# Interface mutations in an antibody Fv designed against a PqqD family protein

The target was a PqqD family protein from Lachnospiraceae, and the sequence used may represent one domain of it. The modelled site comprised helical surfaces and a short loop.

Target sequence: MKRYQLRYAAGTYWLSDTNPEGSVIPRPLELNETATEIWKMLEDGKKTEEIAEIFSEGNEGQKKEIQHDIEQFIDQLRQNNIDI

Starting Fv: VH: DVQLQESGPSLVKPSQTLSLTCSVTGDSLKHGSWSWIRKFPGNRLEYMGYVNILDNTNYNPSLKSRISITRDTSKNQYYLDLNSVTTEDTATYYCANGGLQYWGQGTLVTVSA VL: DIVLTQSPATLSVTPGNSVSLSCRASQSVGSYLHWYQQKSHESPRLLIKAASTRVSGIPSRFSGSGSGTDFTLSINSVETEDFGMYFCQQSYTNLPTFGGGTKLEIK

Predicted complex (target, then binder):
């Protein structure tokens, strides 16, 4: 069983920790649809630069901005005890 | 193929808000950034801004106090709101993807009393 | 803002002859410089991306070269459908900018 489970409930996506020994009992983290897609790519082992390249469509300035945004998303995950 | 279509009013009065919709088919808004560009009389193109995959925006500094770009992924539409327009905002408005490869047909918006 | 200066503003050519259009950036944009064609009553059409990569479906008579600050769009043996406006555009920064355009017209 994966450590972190993504579930659709109440009209939105929720990311929860299934390993009680590895964390304080966490609240599920609500993710919008796009954050859910980014989470799936991170879980598949893609690096933030690869994800940003997929979404930037060849725009280097936008790639840099998207990569920064994804890094902030990862920081928010870690602040919620989700270590990716 | 990806297709984009602008819609909205062709005439707006000064001091009002210009509101445009871009409808996207053939791709999902979640798969990149989505842009607005305008072309003034005299063929000058101006990039207005984008909304990205995380709903973060980046606006042309010359517009940043007046512009809002938002999206609705359930309708596969994104929107331009430009506040407090003047006659100098008269232009053809285009929506386009982040790579600026796929463009809408453009819609002429005239700002006139 | 990165200023892109296109020259000449107007280029008159007899079909069958070849032309070169210039785009100069106020600071280096690496290879993040793209070329568009816009005919009357149409939206811009991407011709060349990343300085030299021709987009699928674009005729081979179009080619791009350059890097840094100086870029060239070349059209070999201009055809009548090639007349219109040509724009360069940089995507090096998160605020893309466009050149002022070159009008290609029949001589």
């Amino acid at each position: 069983m994966k450590r972190y489970q993504l579930r659709y409930a109440a009209g939105t996506y929720w990311l929860s920790d299934t390993n009680p020994e590895g964390s304080v009992i966490p609240r599920p983290l609500e993710l919008n649809e796009t954050a859910t897609e980014i989470w799936k790519m991170l879980e598949d082992g893609k690096k933030t630069e690869e994800i940003a390249e997929i979404f930037s469509e060849g725009n280097e300035g936008q790639k840099k901005e998207i990569q920064h945004d994804i890094e902030q998303f990862i920081d928010q995950l870690r602040q919620n005890n989700i270590d990716i | 193929d990806v297709q984009l279509q602008e819609s909205g009013p062709s005439l707006v009065k000064p001091s009002q808000t210009l509101s445009l919709t871009c409808s996207v088919t053939g791709d999902s808004l979640k798969h990149g950034s989505w842009s607005w560009i305008r072309k003034f009389p005299g063929n000058r193109l101006e990039y207005m801004g984008y909304v990205n995959i995380l709903d973060n925006t980046n606006y042309n500094p010359s517009l940043k106090s007046r512009i809002s770009i938002t999206r609705d992924t359930s309708k596969n539409q994104y929107y331009l709101d430009l506040n407090s327009v003047t006659t100098e905002d008269t232009a053809t408005y285009y929506c386009a993807n982040g790579g600026l490869q796929y463009w809408g047909q453009g819609t002429l918006v005239t700002v006139s009393a | 803002d990165i200023v892109l200066t296109q020259s000449p503003a107007t280029l008159s050519v007899t079909p069958g002859n070849s032309v070169s259009l210039s785009c100069r950036a106020s600071q280096s944009v690496g290879s993040y410089l793209h070329w568009y064609q816009q005919k009357s009553h149409e939206s811009p059409r991407l011709l060349i991306k990343a300085a030299s990569t021709r987009v699928s479906g674009i005729p081979s008579r179009f080619s791009g070269s350059g890097s840094g600050t100086d870029f060239t769009l070349s059209i070999n043996s201009v055809e009548t459908e090639d007349f219109g406006m040509y724009f360069c555009q940089q995507s090096y920064t998160n605020l893309p900018t466009f050149g002022g355009g070159t009008k290609l017209e029949i001589k």

Residues are numbered sequentially along each chain, without an antibody numbering scheme. H: and L: mark the binder's heavy and light chains, and unprefixed residues belong to the target. All structures and outcomes were computed, and none was confirmed by experiment. Each variant was made from and compared with the current lead, initially the starting Fv, which could not be placed reliably on the target.

## CDR-H1 and CDR-H2

In the H:p.His31Lys variant, the binder's predicted hold on the target was weaker. This CDR-H1 mutation exchanged an imidazole for a flexible, positively charged side chain. Neither design had a dependable binding mode, so contacts could not explain the decline.

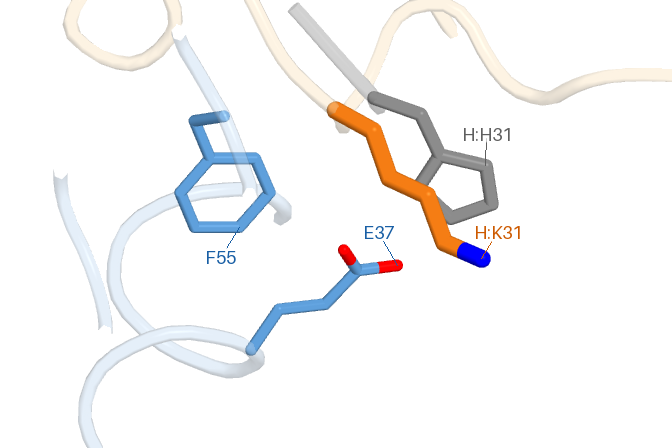
H:p.His31Lys is shown with the old side chain in gray, the new one in orange, and target Glu37 and Phe55 in blue. Each close-up shows one of several predicted models, with close polar atoms joined by dashes; the text follows the consensus of the predictions, so the two can differ.

With H:p.Leu54Phe in CDR-H2 and L:p.Tyr32Asp in CDR-L1, the binder was predicted to hold the target less firmly. One loop gained an aromatic ring while the other traded one for a carboxylate. Placement remained uncertain, and this variant alone could not separate the two effects.

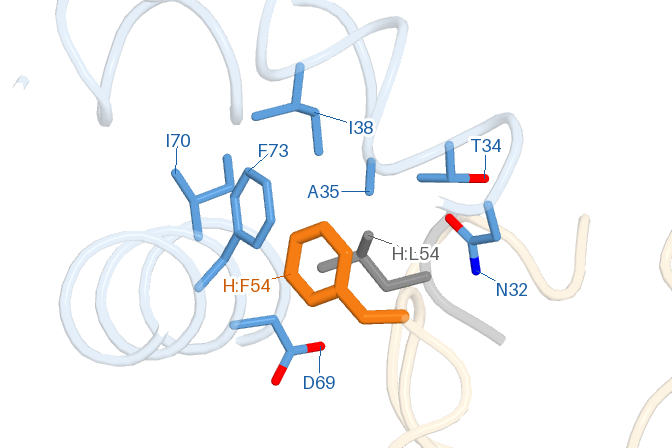
H:p.Leu54Phe is shown with nearby target residues, including Thr34, Ile38, Asp69, Ile70 and Phe73.

With H:p.Ser33Ile, computed binding came out weaker than for the current lead. A small hydroxyl side chain in CDR-H1 became a branched hydrocarbon, again without a trustworthy complex to interpret. The starting Fv remained the lead.

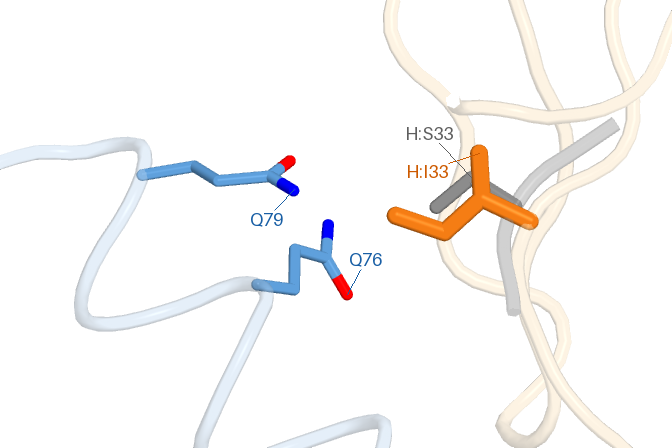
H:p.Ser33Ile is shown near target Gln76 and Gln79, with the old binder laid onto the new pose.

When H:p.Leu54Phe was introduced alone, predicted binding was greatly improved. The Fv now adopted a defined position, with H:Phe54 resting against target Asp69 and Ile70. The broad, rigid ring probably covered this helical surface better than leucine could. The result also implicated L:p.Tyr32Asp in the earlier paired loss: L:Tyr32 now lay against target Glu60, which an aspartate might repel. This variant became the current lead.

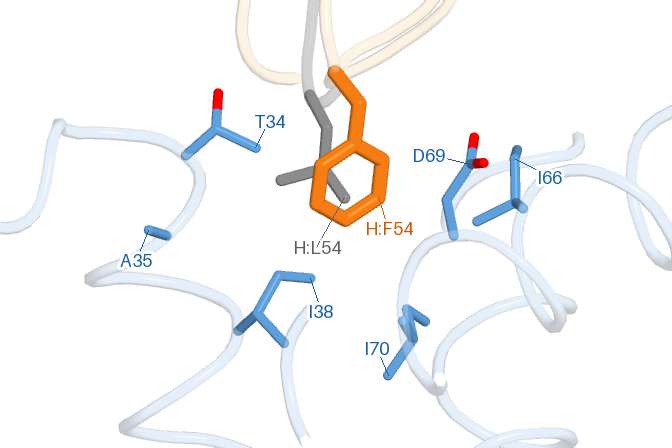
H:p.Leu54Phe is shown among target Thr34, Ala35, Ile38, Ile66, Asp69 and Ile70.

## CDR-L3 and the nonpolar residues of CDR-H2

In the L:p.Thr93Ser variant, the modelled hold on the target was far weaker. L:Thr93, in CDR-L3, had made a backbone hydrogen bond to target Asn59, and the variant lost its defined placement. Serine lacks only a methyl group and could make the same bond, so this contact did not explain the loss.

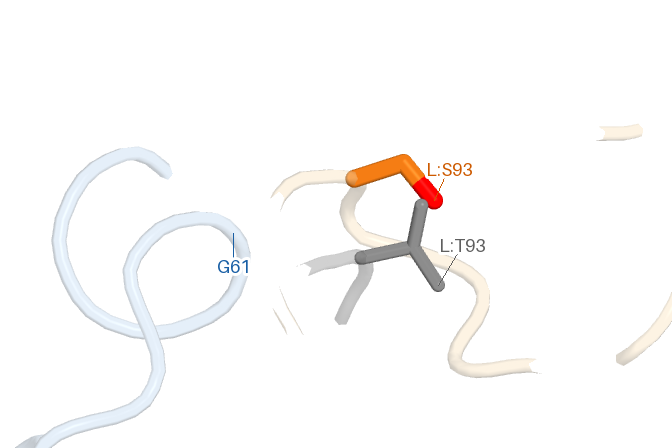
L:p.Thr93Ser is shown beside target Gly61.

With H:p.His31Asn and L:p.Thr93Gln, the binder was predicted to hold the target about as firmly. H:His31 had only grazed target Glu37 and Phe55, and asparagine grazed Phe55 alone, so little contact was at stake. L:Gln93 preserved the backbone bond to Asn59, suggesting that threonine itself was not required. Neither mutation was carried forward.

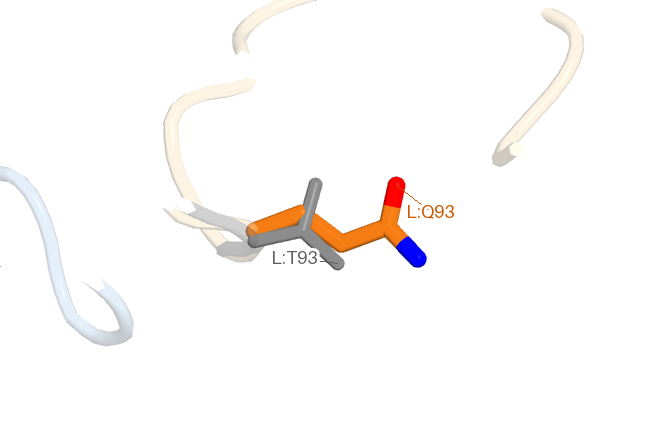
L:p.Thr93Gln is shown with no target residue close enough to be drawn.

With H:p.Ile53Leu, H:p.Phe54Met, L:p.Tyr32Asn and L:p.Thr93Gln, computed binding came out far weaker than for the current lead. H:Ile53 had lain against target Thr34 and Phe55, with a backbone hydrogen bond to Thr34, while L:Tyr32 had both touched and hydrogen-bonded to Glu60. The variant could not be positioned reliably. Reshaping the nonpolar pair in CDR-H2, including removal of the ring on Asp69 and Ile70, was a plausible cause, but no mutation was isolated.

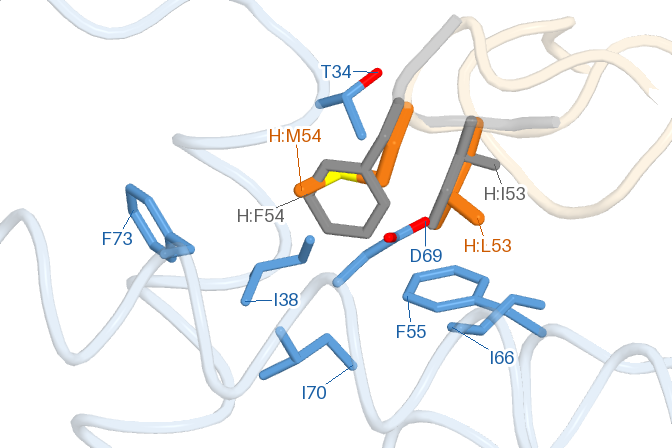
H:p.Ile53Leu and H:p.Phe54Met are shown with target residues including Thr34, Ile38, Phe55, Asp69 and Ile70.

When H:p.Phe54Tyr was introduced into the current lead, predicted binding was greatly weakened. Adding a hydroxyl to the ring that had met Asp69 and Ile70 left no dependable complex. The site may have lacked room or a hydrogen-bonding partner for that group. Together with the leucine result, this suggested a preference for an unsubstituted aromatic ring, and H:Phe54 stayed.

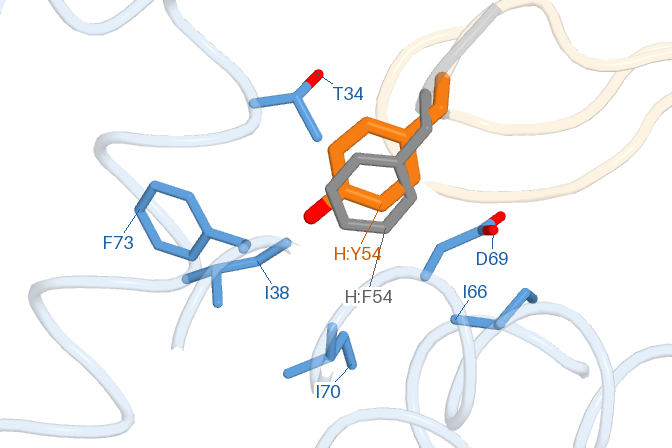
H:p.Phe54Tyr is shown among target Thr34, Ile38, Ile66, Asp69, Ile70 and Phe73.

## The acidic residues of the target helices

In the variant combining H:p.Lys30Glu, H:p.Ser33Ile, H:p.Tyr50Ile and L:p.Tyr32Gly, the predicted hold was essentially unchanged. The H:Lys30 salt bridge to target Glu33 gave way to a close pair of like charges. H:Ile50 still touched Gln62 but lost the tyrosine's packing and hydrogen bond with Glu65, and L:Gly32 gave up the Glu60 contacts. The backbone bonds from H:Ile53 to Thr34 and from L:Thr93 to Asn59 also disappeared.

In exchange, H:Ile33 settled against Ser56, Gln62 and Ile66 and made a backbone hydrogen bond to Glu57, whereas serine had only brushed Gln62. H:Asn58 gained a hydrogen bond to Gln62, the L:Ser91 backbone paired with that of Gly61, and L:Asn94 shifted from Gly61 to Glu65. Gains apparently balanced losses, although isoleucine at H:33 had been unfavorable in the starting Fv. The current lead was kept.

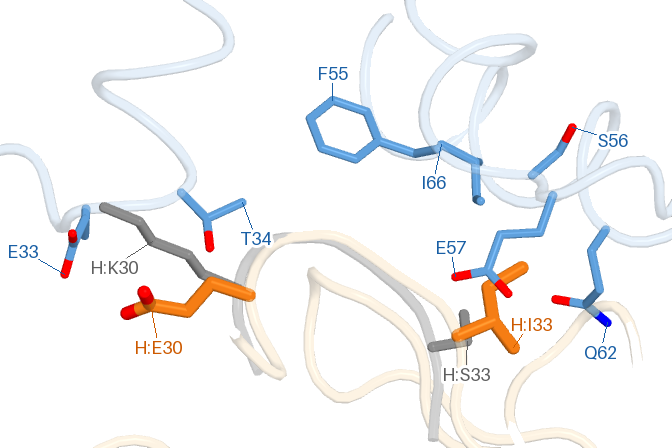
H:p.Lys30Glu and H:p.Ser33Ile are shown with target residues including Glu33, Ser56, Glu57, Gln62 and Ile66.

With H:p.Lys30Ser and H:p.Asn56Arg, the binder was predicted to hold the target more firmly. In CDR-H1, H:Ser30 replaced the salt bridge to Glu33 with a hydrogen bond and touched both Glu33 and Thr34. Nearby, H:Ser28 gained a hydrogen bond to Glu33, and H:His31 came to rest on Glu37. In CDR-H2, the H:Asn56 hydrogen bond to Asp69 became an arginine salt bridge, with added packing against Glu65.

A long cationic side chain plausibly suited that acidic helix, while the short serine may have let CDR-H1 sit closer. Their contributions were not separated, and both entered the current lead.

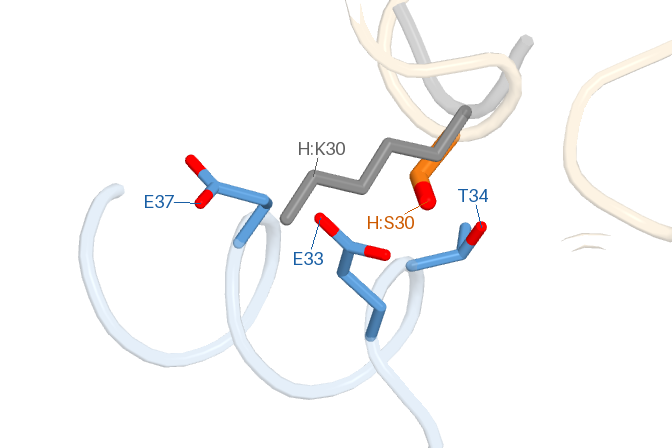
H:p.Lys30Ser is shown with target Glu33, Thr34 and Glu37.

## The target loop and the flanking helical surfaces

With L:p.Ser91Gly, computed binding came out weaker than for the current lead. In CDR-L3, L:Ser91 had hydrogen-bonded to the backbone of target Gly58 and packed against Asn59. Glycine lost both interactions, although it kept the main-chain pairing with Glu60 and made a backbone bond to Asn59. The missing hydroxyl, perhaps along with greater loop flexibility, likely accounted for the decline, and serine was retained.

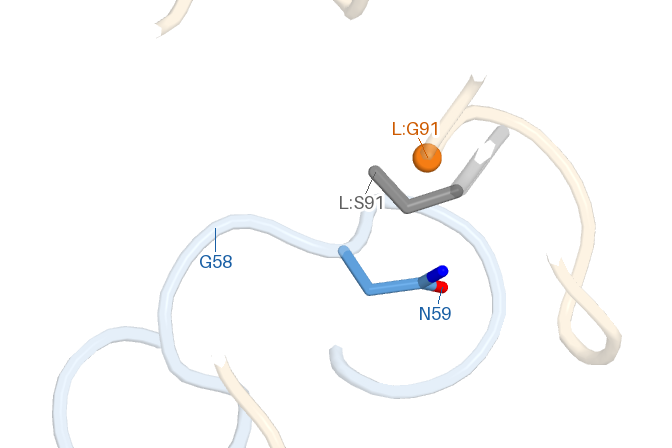
L:p.Ser91Gly is shown with target Gly58 and Asn59.

When H:p.His31Lys was introduced into the current lead, predicted binding was left essentially unchanged. Histidine had rested on Glu37, whereas lysine only skimmed Glu37 and Phe55 and formed no salt bridge. A nearby opposite charge thus seemed insufficient for a gain. The mutation was not adopted, and the contrast with its cost in the starting Fv suggested a dependence on background.

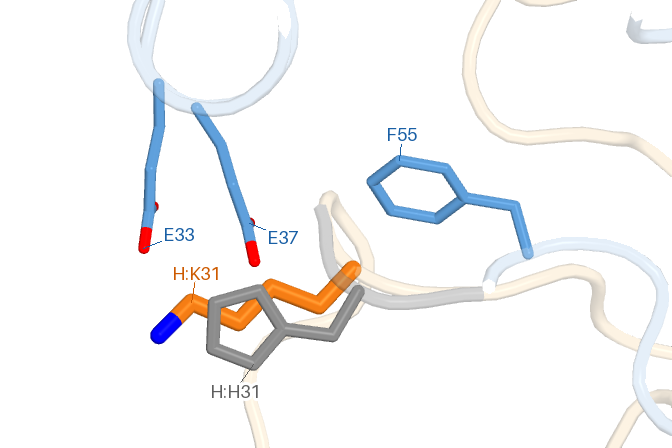
H:p.His31Lys is shown with target Glu33, Glu37 and Phe55.

In the variant carrying H:p.Ser28Trp, H:p.Gly98Phe, L:p.Ser91Arg and L:p.Asn94Gly, the modelled hold was far weaker. No reliable binding mode remained. Bulky side chains had replaced three small residues that made hydrogen bonds: H:Ser28 to Glu33, the H:Gly98 backbone in CDR-H3 to Glu57, and L:Ser91 to Gly58 and Glu60. L:Asn94 had lain against Gly61 and Gln62 and bonded to Gln62 and Glu65. Crowding was a reasonable explanation, though it could not be assigned to one position.

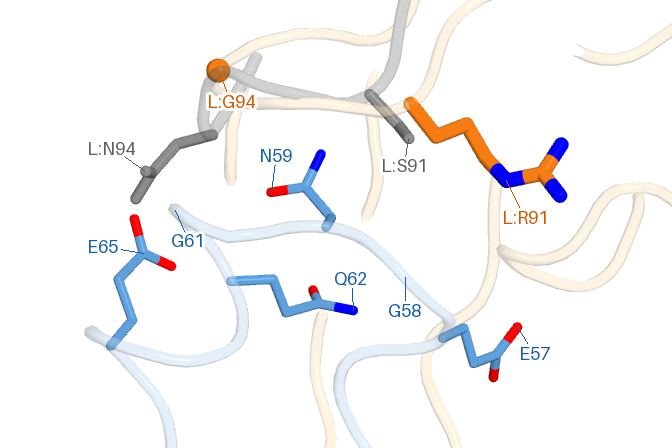
L:p.Ser91Arg and L:p.Asn94Gly are shown with target Glu57, Gly58, Asn59, Gly61, Gln62 and Glu65.

With H:p.Ser28Tyr, H:p.Ser30Pro, H:p.Arg56Ile and L:p.Tyr32Lys, the binder was predicted to hold the target much less firmly. Its placement again became uncertain. The mutations removed both serines bonded to Glu33, the arginine paired with Asp69, and the tyrosine lying against Gly58 and Glu60. Losing these polar partners together, possibly with proline constraining CDR-H1, may have undone the interface. The current lead stood.

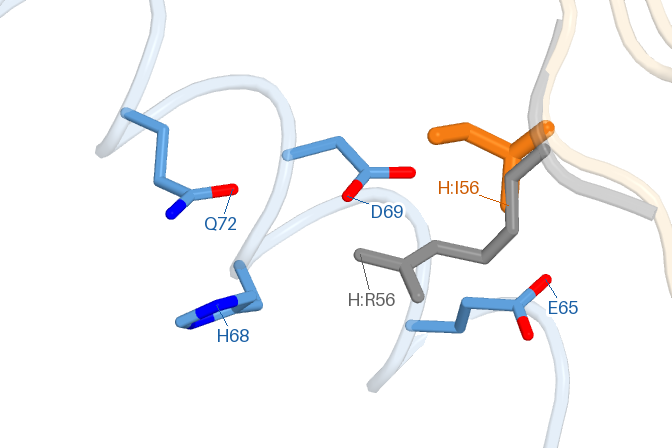
H:p.Arg56Ile is shown near target Glu65, His68, Asp69 and Gln72, with the variant laid onto the earlier design's pose.

With H:p.His31Lys, H:p.Gly32Arg, H:p.Ser33Val and L:p.Asn94Ser, computed binding came out stronger than for the current lead. H:Gly32 had scarcely reached Phe55 and Glu57, but H:Arg32 lay along Glu57 and formed a salt bridge with it. H:Asn97 in CDR-H3 also gained a hydrogen bond to Glu57, and H:Lys31 maintained the packing against Glu37.

H:Val33 lost the serine's backbone bond to Glu57 and made only glancing contacts, and H:Ser30 no longer packed against Thr34. L:Ser94 gave up the hydrogen bond to Glu65 but kept the contacts with Gly61 and Gln62. The new interactions around Glu57 may have outweighed these losses, although the arginine was never tested alone. All four mutations entered the current lead.

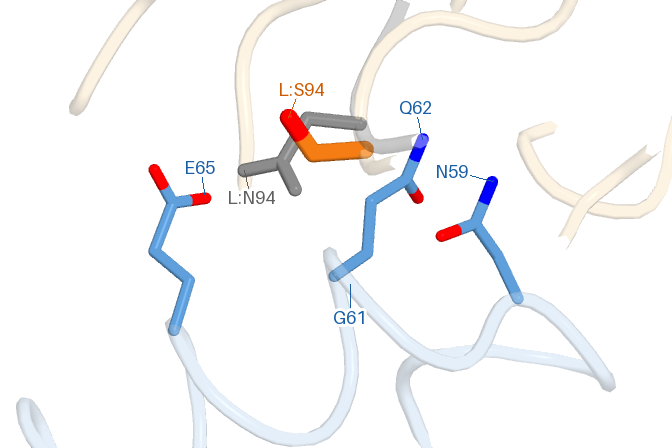
L:p.Asn94Ser is shown with target Asn59, Gly61, Gln62 and Glu65.

## The light chain around target Glu60

When L:p.Tyr32Lys was introduced into the current lead, predicted binding stayed about the same. The tyrosine's packing and hydrogen bond with Glu60 were exchanged for a hydrogen bond to the Gly58 backbone, without a salt bridge. This CDR-L1 position appeared able to accept another polar contact at little cost, but the lead kept tyrosine.

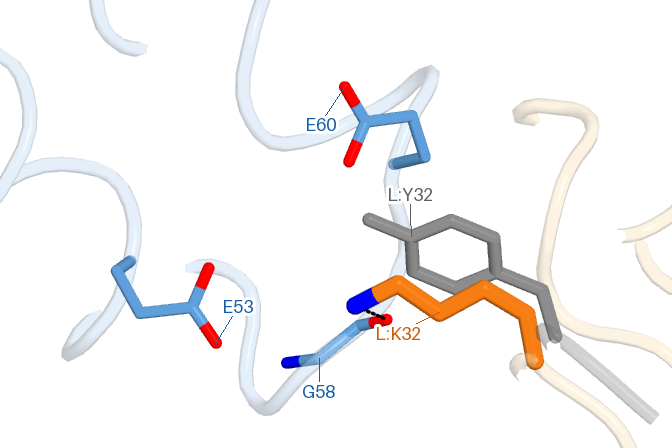
L:p.Tyr32Lys is shown with target Glu53, Gly58 and Glu60.

In the variant combining H:p.Tyr50Leu, L:p.Tyr32Lys, L:p.Ser91Trp and L:p.Ser94His, the predicted hold was far weaker. L:Lys32 did form a salt bridge with Glu60 here, and H:Asn52 gained a hydrogen bond to Gln62. However, H:Leu50 retained only the Gln62 packing and lost Glu65. L:Trp91 touched and bonded to Asn59 but lacked the serine's bonds to Gly58 and Glu60, while L:His94 lost Gln62 and merely brushed Asn59 and Gly61.

The unmutated L:Tyr92 also lost its contacts with Glu60 and Gly61, and L:Thr93 its bond to Asn59. This pattern suggested that the larger side chains had displaced CDR-L3, a cost the new salt bridge could not offset. The variant was not carried forward.

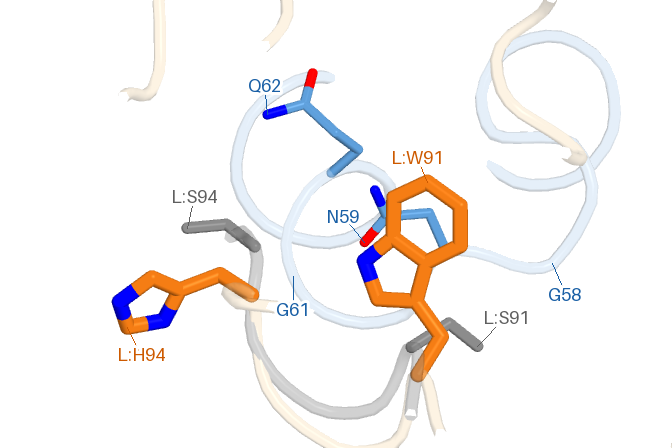
L:p.Ser91Trp and L:p.Ser94His are shown with target Gly58, Asn59, Gly61 and Gln62.

## The whole interface

The best design overall carried H:p.Lys30Ser, H:p.His31Lys, H:p.Gly32Arg, H:p.Ser33Val, H:p.Leu54Phe, H:p.Asn56Arg and L:p.Asn94Ser. Its predicted binding was far stronger than that of the starting Fv, and its interface was modelled with moderate confidence.

Final Fv: VH: DVQLQESGPSLVKPSQTLSLTCSVTGDSLSKRVWSWIRKFPGNRLEYMGYVNIFDRTNYNPSLKSRISITRDTSKNQYYLDLNSVTTEDTATYYCANGGLQYWGQGTLVTVSA VL: DIVLTQSPATLSVTPGNSVSLSCRASQSVGSYLHWYQQKSHESPRLLIKAASTRVSGIPSRFSGSGSGTDFTLSINSVETEDFGMYFCQQSYTSLPTFGGGTKLEIK

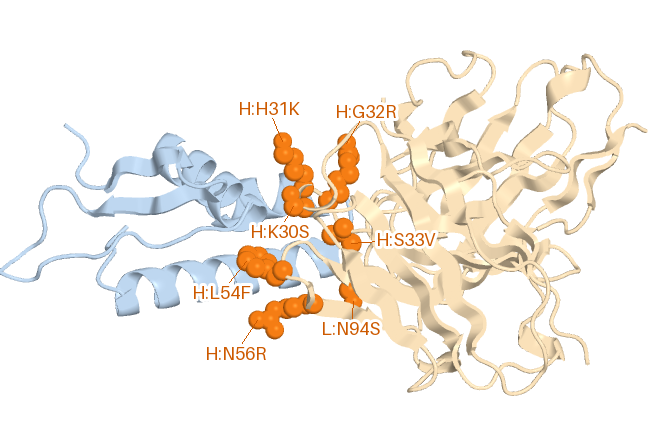
The final complex is shown with the target in pale blue, the binder in pale orange, and side chains that differ from the start as orange spheres.

The predictions favored a nonpolar anchor in CDR-H2, with H:Phe54 against target Ile38, Asp69 and Ile70, and H:Ile53 beside it on Thr34 and Phe55. Phenylalanine at H:54 was the only gain traced to a single mutation. Around this anchor, the favored designs supplied partners for the target's carboxylates: H:Arg56 for Asp69, H:Arg32 and H:Asn97 for Glu57, H:Ser28 and H:Ser30 for Glu33, H:Tyr50 for Glu65, and L:Tyr32 for Glu60. Both arginines arrived with other mutations, and lysine alone at H:31 or L:32 brought no gain, so positive charge in itself appeared insufficient.

On the light chain, the predictions favored a CDR-L3 lying close enough to hydrogen-bond, largely through its backbone, along target Gly58 to Gln62, with serine at L:91 and a small polar residue at L:94. They disfavored leucine or tyrosine at H:54, glycine at L:91, serine at L:93 and aspartate at L:32. On the less direct evidence of combined mutations, they also argued against bulky side chains at H:28, H:98, L:91 and L:94.